# Designing a minibinder against a DUF995 domain, step by step

The target is a DUF995 domain-containing protein from Caulobacteraceae, and the binder is a 63-residue helical minibinder. Every structure here is a computed model, and every verdict on binding comes from a predicted interface score, not from an experiment.

Target sequence: MLPMIFALALSAAPAPQSNAMGGDWVVDLSAKESEPYFKGMSLVLEADGRVTGSFYDSAIEAGRWREARGRTCVSFRTSEGKGPYHTSACLKGGAVEGQTWAEHRNFVFVWNARRATPADRAAPWW

The site lies mostly on the target's β-strands. One part is rich in arginine, with Arg64, Arg66 and Arg77. Another is greasier, with Trp101, Phe107, Val108 and Val110. Between them sit small and polar residues such as Ser88 and Gln99, and Glu103 adds a negative charge at the edge.

Starting binder: MRRPTAEEFREHSGDLRSLYPYAREFAEANGYPFDEDGEDAEFYAMSYLNWAVTDGDLEAFVA

Here is the predicted structure of the unmutated complex.
Amino acid sequence: MLPMIFALALSAAPAPQSNAMGGDWVVDLSAKESEPYFKGMSLVLEADGRVTGSFYDSAIEAGRWREARGRTCVSFRTSEGKGPYHTSACLKGGAVEGQTWAEHRNFVFVWNARRATPADRAAPWW
Amino acid sequence: MRRPTAEEFREHSGDLRSLYPYAREFAEANGYPFDEDGEDAEFYAMSYLNWAVTDGDLEAFVA
């Protein structure tokens, strides 16, 4: 009897992405180099303009994407703690440049993201 | 349409819908229709914010 669970686990690698901005990203939220602070972001850009996935351990809500003038950009909402967080981000040169507005605190967090590696996805902060 | 200063942005931010008048102006200035009840309203509000942050002084909100 073949162990079907192992075969399915191997075949469950991340789904192919049809948009270059899709997939897994490491968001660098570090305030300073000596205090690294990373969080995972997983994006699925769907053909109908929806974005699903996760950011900062939270499910993406109200996600949308558009491509115009050579730029692909997303926007989405997540909830953590007391209020909504709104994110806007664009693909630029193989990296993602983004910002997250903590609406209830009226603060904007500016960040960059890079492609996640298998090691990143295995990290405790993922 | 010019980029707001950090102070000007704070005057019209407060929740996402408070950005909708500016999102409309921004979207229409770029040739896109704006429907405040549509699926893209939040996208254009956040696009306005992205535009304001990239060349403006909005990083004062991040500190």

Each step changed two binder residues in the best design so far, called the parent. A change was carried forward only if the new design ranked higher.

## 1. L19F/N30L

This pair was disfavored by the calculation, so the starting design remained the parent. Leu19, on binder helix 2, rested against the target's Trp101, while Asn30, further along that helix, only grazed Arg69. The model gave no reliable placement for the variant, so its new contacts can't be read. Perhaps the bulkier Phe19 suited the space beside Trp101 less well.

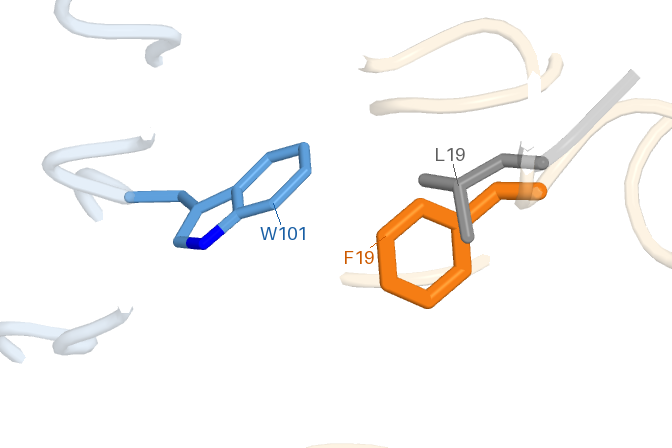
L19F beside the target's Trp101, with the old side chain gray, the new one orange and the target blue. In every panel, a dashed line is a polar contact in that particular model; the description keeps to bonds found in a majority of the models.

## 2. L49T/V62N

Predicted affinity increased, and both changes were carried into a new parent. On helix 3, Leu49 had touched target Trp101; Thr49 made only slight contact with Gln99. On helix 4, Val62 had brushed Val108, whereas the Asn62 side chain hydrogen-bonded to Val108's backbone and lay against Phe107. That polar bond probably helped, though the two changes weren't separated.

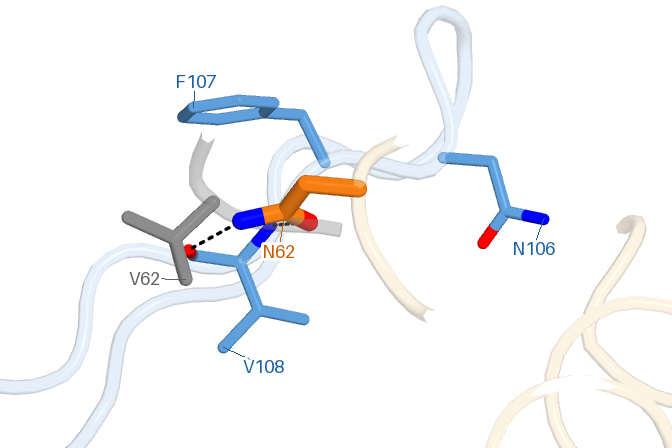
V62N near target residues Asn106, Phe107 and Val108, with the old binder laid onto the new pose.

## 3. T54F/A60P

The new pair ranked lower than the parent. Neither Thr54, in a loop, nor Ala60, on helix 4, had steadily touched the target. Phe54 now met Glu97, Gly98 and Val110, and Pro60 also reached Val110. But Asn50 lost its contact with Gln99, and Leu58 lost Val108 and Val110. The likely lesson is that new greasy contact didn't repay what was displaced.

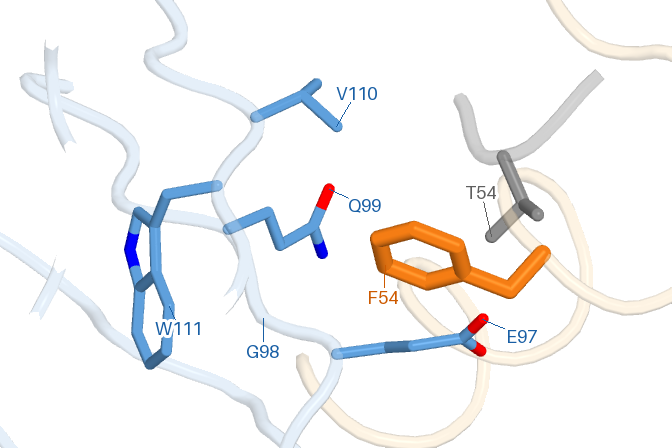
T54F and the target's Glu97, Gly98, Gln99, Val110 and Trp111.

## 4. L19G/S47K

Computed binding went down sharply, and the parent stayed. Glycine removed the Leu19 side chain that had rested on target Trp101. Ser47, on helix 3, had no steady target contact, so its swap to lysine mainly added length and positive charge. With no dependable pose, the shares can't be divided, but losing a greasy side chain beside a tryptophan is a plausible cost.

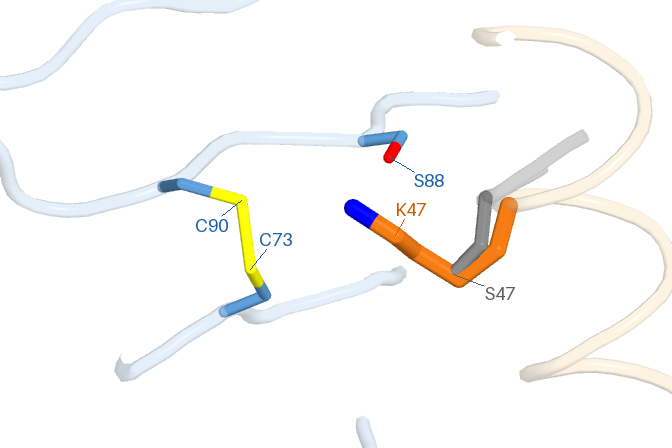
S47K with the target's Cys73, Ser88 and Cys90.

## 5. L16F/V53L

This design ranked level with the parent, which was kept. Leu16, on helix 2, touched target His86 and Trp101, and its backbone hydrogen-bonded to Glu103. Phe16 kept both neighbors and touched Glu103, but that backbone bond was gone; Ser13 and Gly14 formed new bonds to Glu103 instead. On helix 3, Val53 had leaned on Gln99, while Leu53 met it only lightly. Gains and losses seem to have roughly canceled.

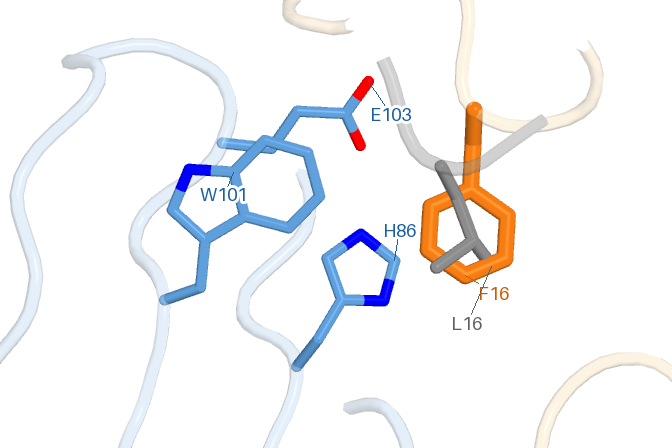
L16F beside target residues His86, Trp101 and Glu103.

## 6. R10K/F43V

Predicted affinity decreased by a large margin, so neither change was kept. Arg10, on helix 1, had only a light touch on target Asn106. Phe43, on helix 3, covered Arg64, Trp65, Arg66, Cys73, Val74 and Ser75. Valine is much smaller and has no aromatic ring, so it probably couldn't cover that surface, although the variant's pose was too uncertain to show it.

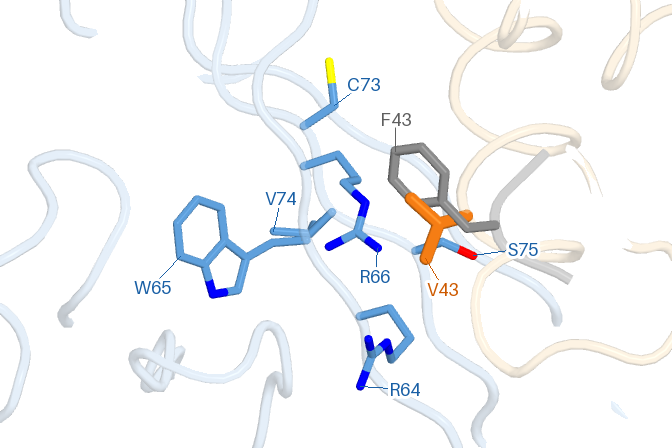
F43V over the target's Arg64, Trp65, Arg66, Cys73, Val74 and Ser75.

## 7. S13V/N62K

The calculation disfavored this pair, and the parent was unchanged. Ser13, in the loop before helix 2, touched target Trp101 and hydrogen-bonded to Asn106. Asn62 held Val108's backbone and lay against Phe107. Valine can't make a side-chain hydrogen bond, and lysine put a charge near greasy residues. Either could have hurt; the unreliable pose leaves that open.

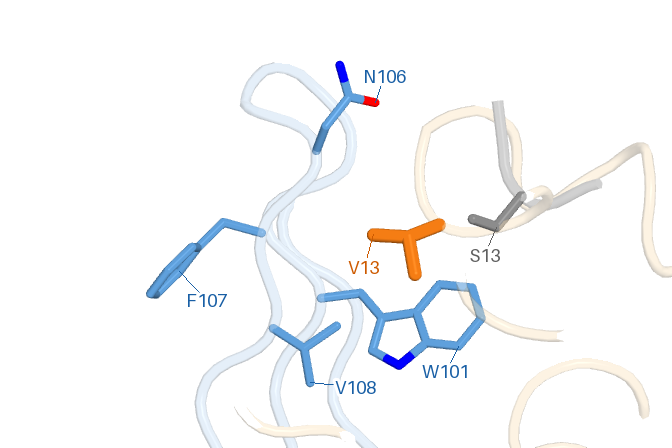
S13V with the target's Trp101, Asn106, Phe107 and Val108.

## 8. L19M/E39W

This variant ranked far lower than the parent, which stayed in place. Leu19 was again the residue against target Trp101. Glu39, in the loop leading into helix 3, formed a salt bridge with Arg64. Tryptophan has no negative charge to offer that arginine, a likely source of loss. No trustworthy pose emerged, so methionine's part is unknown.

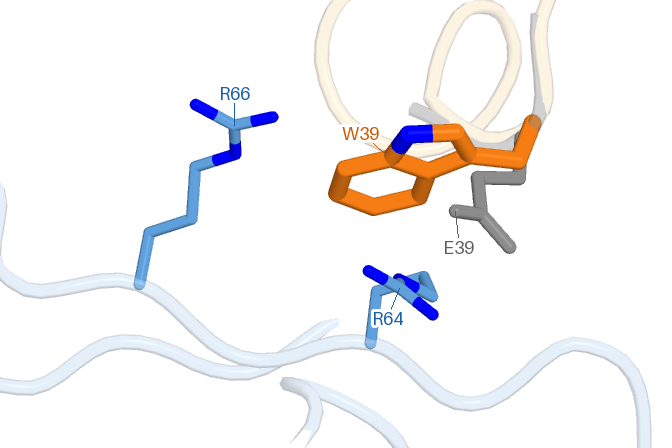
E39W near target residues Arg64 and Arg66.

## 9. L16F/M46E

Computed binding fell heavily, and the parent was retained. Phe16 had already appeared in step 5, in a design that ranked level. Met46, on helix 3, touched target His86, Ser88 and Trp101. Suspicion therefore falls on Glu46, which put a negative charge where a greasy side chain had been, though the model offered no firm pose to confirm it.

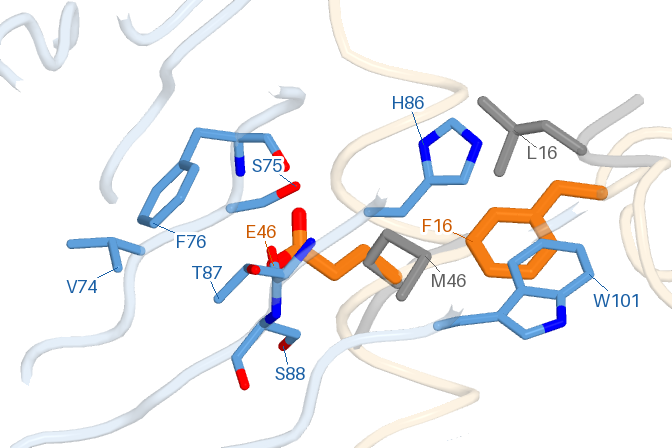
M46E and L16F laid onto the earlier design's pose, near the target's Val74, Ser75, Phe76, His86, Thr87, Ser88 and Trp101.

## 10. D40G/F61K

Strongly disfavored by the calculation, this pair was dropped. Asp40, on helix 3, formed salt bridges with target Arg64 and Arg66, and glycine has no side chain to replace them. Phe61, on helix 4, rested on Val108, where lysine would bring a charge to a greasy neighbor. Both losses are plausible causes, and the uncertain pose can't rank them.

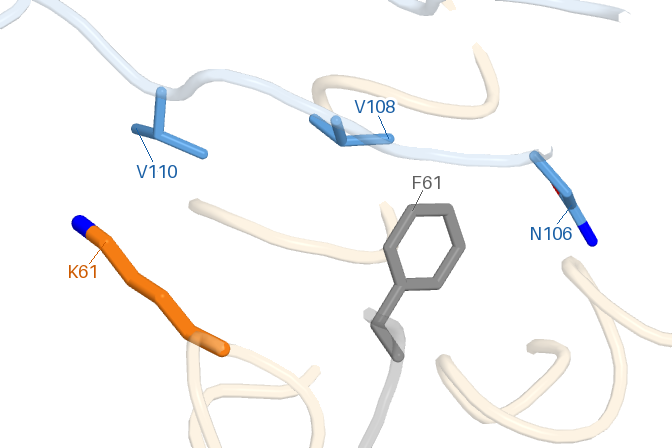
F61K laid onto the earlier design's pose, near target residues Asn106, Val108 and Val110.

## 11. S13A/N62V

The design ranked much lower, leaving the parent as it was. Alanine removed the Ser13 hydroxyl, and with it the means to hydrogen-bond to target Asn106. Val62 restored the starting residue, which lacks the polar group that Asn62 used to hold Val108's backbone. Two lost hydrogen bonds would fit the drop, but no clear pose was available to check.

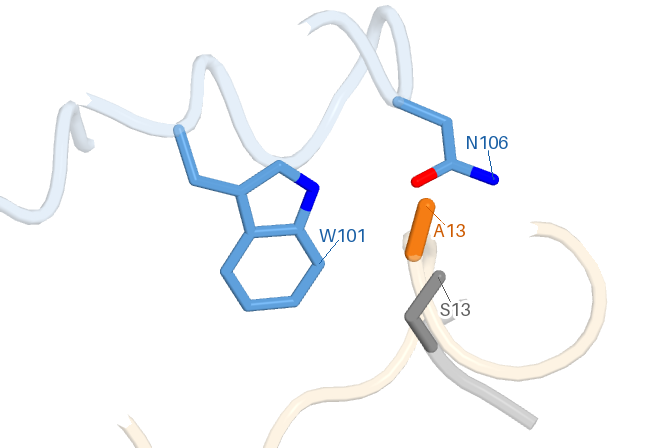
S13A laid onto the earlier design's pose, beside the target's Trp101 and Asn106.

## 12. D40Q/S47T

Predicted affinity dropped far below the parent's, and neither change was carried on. Glutamine is polar, like Asp40, but uncharged, so it couldn't form the salt bridges to target Arg64 and Arg66. Ser47 had no steady target contact to lose, which makes D40Q the likelier cause. The variant's own contacts couldn't be read with confidence.

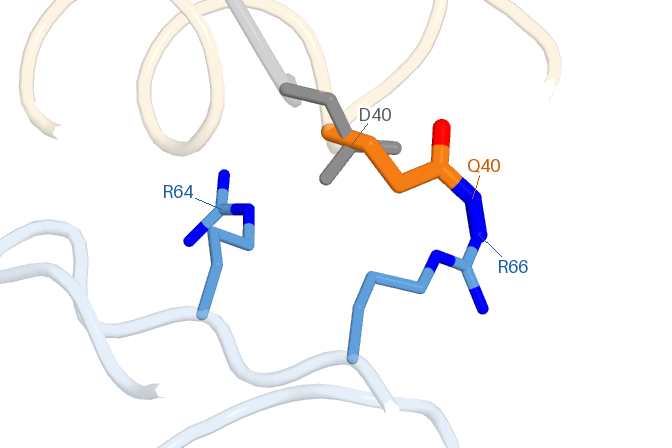
D40Q with the target's Arg64 and Arg66.

## 13. E42R/N62V

Another large fall in rank followed, and the parent stood. Glu42, on helix 3, formed a salt bridge with target Arg77; arginine there would set two positive charges against each other. Val62 again gave up the asparagine's polar group near Val108. The charge reversal is an obvious suspect, but the two changes weren't tested apart and the pose was unreliable.

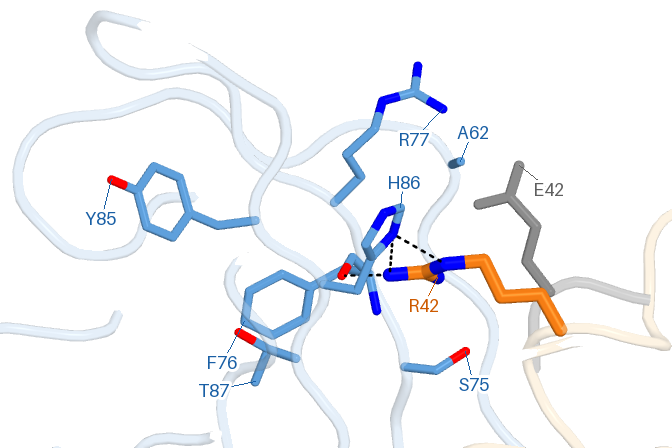
E42R among target residues Ala62, Ser75, Phe76, Arg77, Tyr85, His86 and Thr87.

## 14. N30Q/D40W

The pair ranked lower than the parent and was set aside. In the parent, Asn30 hydrogen-bonded to target Arg69; Gln30 only skimmed it. Trp40 lay across Gly49, Arg64, Trp65 and Arg66, but the salt bridges of Asp40 were gone. Here the pose was readable, and it suggests that broad aromatic contact didn't make up for the missing negative charge.

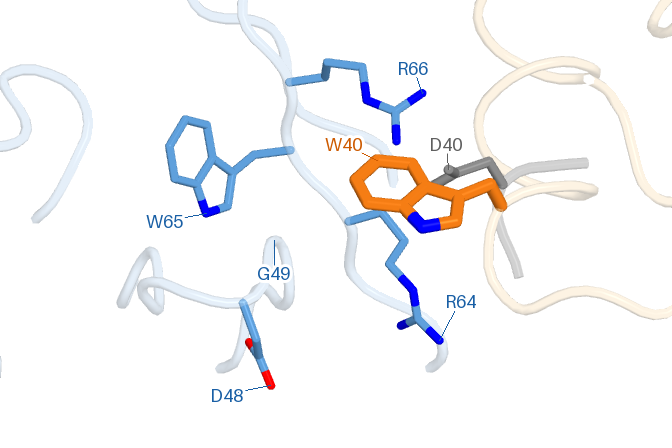
D40W by the target's Asp48, Gly49, Arg64, Trp65 and Arg66.

## 15. G14K/N50H

Computed binding rose by a large margin, and both changes entered a new parent. Asn50, on helix 3, had touched target Ser88 and Gln99. His50 hydrogen-bonded to Ser88, including its backbone, and also touched Ala89, Gly98 and Gln99. Its ring, both polar and aromatic, seems suited to this mixed patch. Lys14, in the loop before helix 2, made no steady contact, so its share is unresolved.

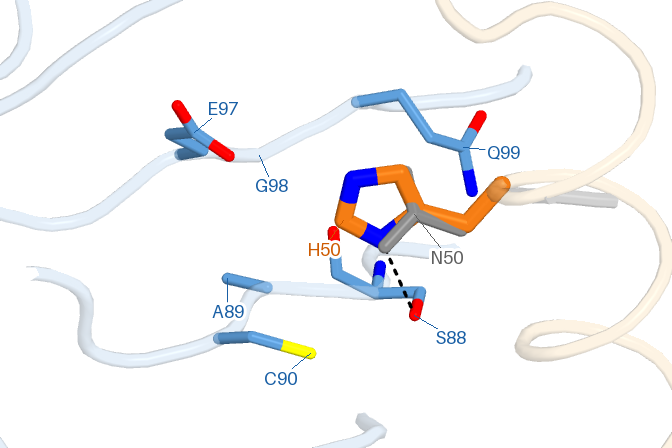
N50H with target residues Ser88, Ala89, Cys90, Glu97, Gly98 and Gln99.

## 16. F26Y/D55E

This pair was disfavored, and the parent remained. Neither Phe26, on helix 2, nor Asp55, in a loop, steadily touched the target before or after. Elsewhere, Asn30 gained a hydrogen bond to target Arg69 and Tyr32 met Ala68, while His50 lost one of its bonds to Ser88 and its contact with Ala89. That weaker hold by His50 may explain the result.

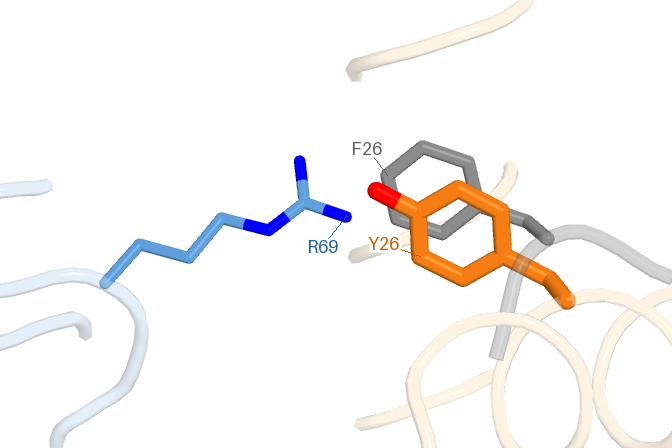
F26Y and the target's Arg69.

## 17. S13M/D55E

Predicted affinity decreased greatly, so the parent was kept. Met13 still touched target Trp101 but lost Ser13's hydrogen bond to Asn106. Glu55 again made no steady contact. Met46 and Phe61 gained contacts with Ser88 and Val108, while Val53 lost Gln99. The missing polar bond at position 13 is the likeliest reason.

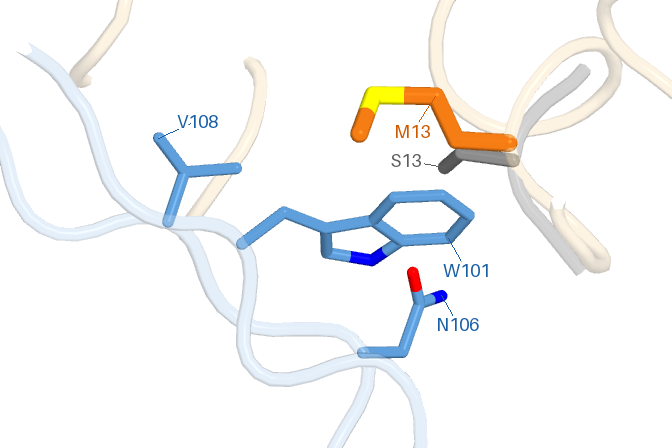
S13M beside target residues Trp101, Asn106 and Val108.

## 18. F26Y/T54F

The parent ranked higher than this variant and was retained. Tyr26 stayed out of steady reach of the target. Phe54 gained contact with target Glu97, Gly98, Gln99 and Val110, and no established contact was reported lost. The contacts therefore don't explain the lower rank.

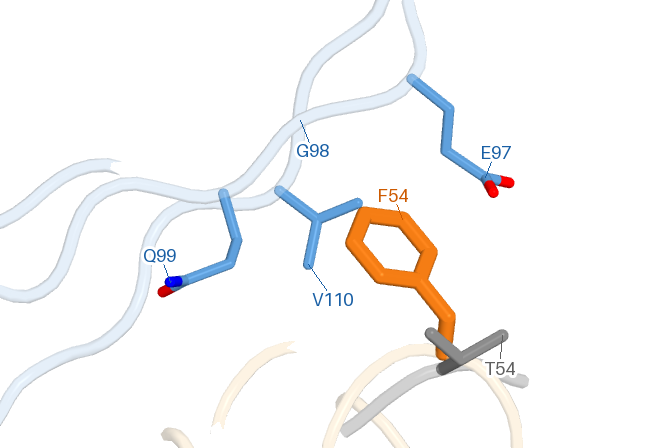
T54F near the target's Glu97, Gly98, Gln99 and Val110.

## 19. L16P/E39Q

The calculation strongly disfavored this design, and neither change was kept. Proline replaced Leu16, whose backbone bonded to target Glu103; proline lacks the backbone N–H of other residues and often disturbs helices. Gln39 gave up the charge that paired with Arg64. Either loss could matter, and no dependable pose separated them.

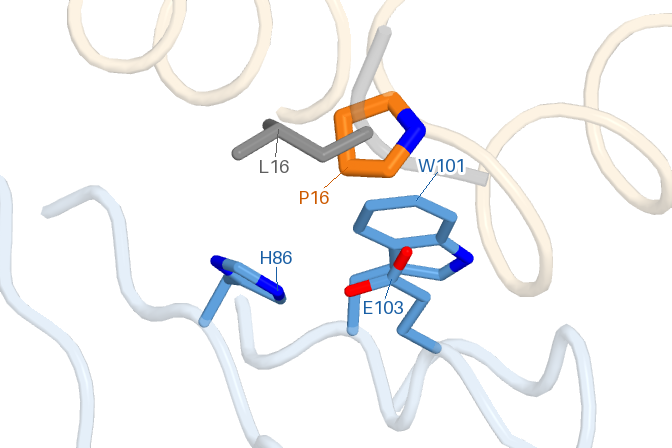
L16P laid onto the earlier design's pose, near target residues His86, Trp101 and Glu103.

## The final design

The best design was the parent set in step 15. It carries L49T, V62N, G14K and N50H, and it ranks far higher than the starting binder by the same calculation.

Final binder: MRRPTAEEFREHSKDLRSLYPYAREFAEANGYPFDEDGEDAEFYAMSYTHWAVTDGDLEAFNA

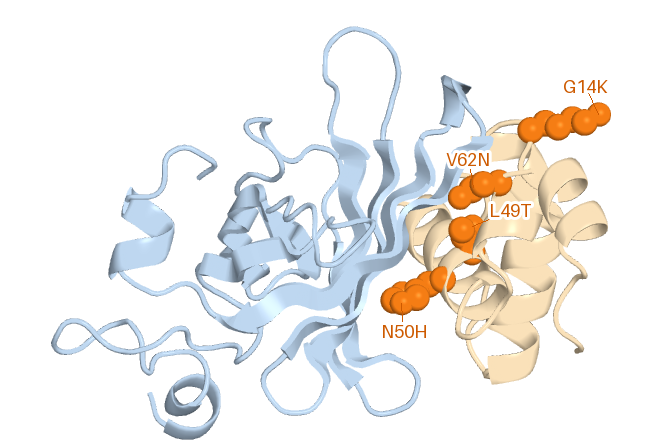
The whole final complex, with the target pale blue, the binder pale orange and the side chains that differ from the start shown as orange spheres.

## What this target wants from a binder

The predictions favor negative charge facing the target's arginines. Glu39 pairs with Arg64, Asp40 with Arg64 and Arg66, and Glu42 with Arg77. Every replacement tried at these positions ranked lower, including a tryptophan at 40 that made broad contact, though each had a partner change. Beside them, the large aromatic Phe43 appears to be worth keeping.

Around Trp101, the predictions favor leucine at 19 and a greasy residue at 46. Position 16 seems to tolerate leucine or phenylalanine, but proline looks risky. At 13, serine is preferred: valine, alanine and methionine, none able to replace its hydrogen bond to Asn106, all came in designs that ranked lower.

Small polar side chains that also make contact look valuable at the strand edges. Histidine at 50 suits Ser88 and its surroundings, and asparagine at 62 suits the backbone of Val108, although both arrived with a second change.

The patterns to avoid are lost or reversed charge opposite the arginines, charge placed against greasy residues, and extra bulk at position 54, where phenylalanine gained contact twice without a better rank. More contact alone didn't predict a better design; contact of a matching chemical kind was the safer guide.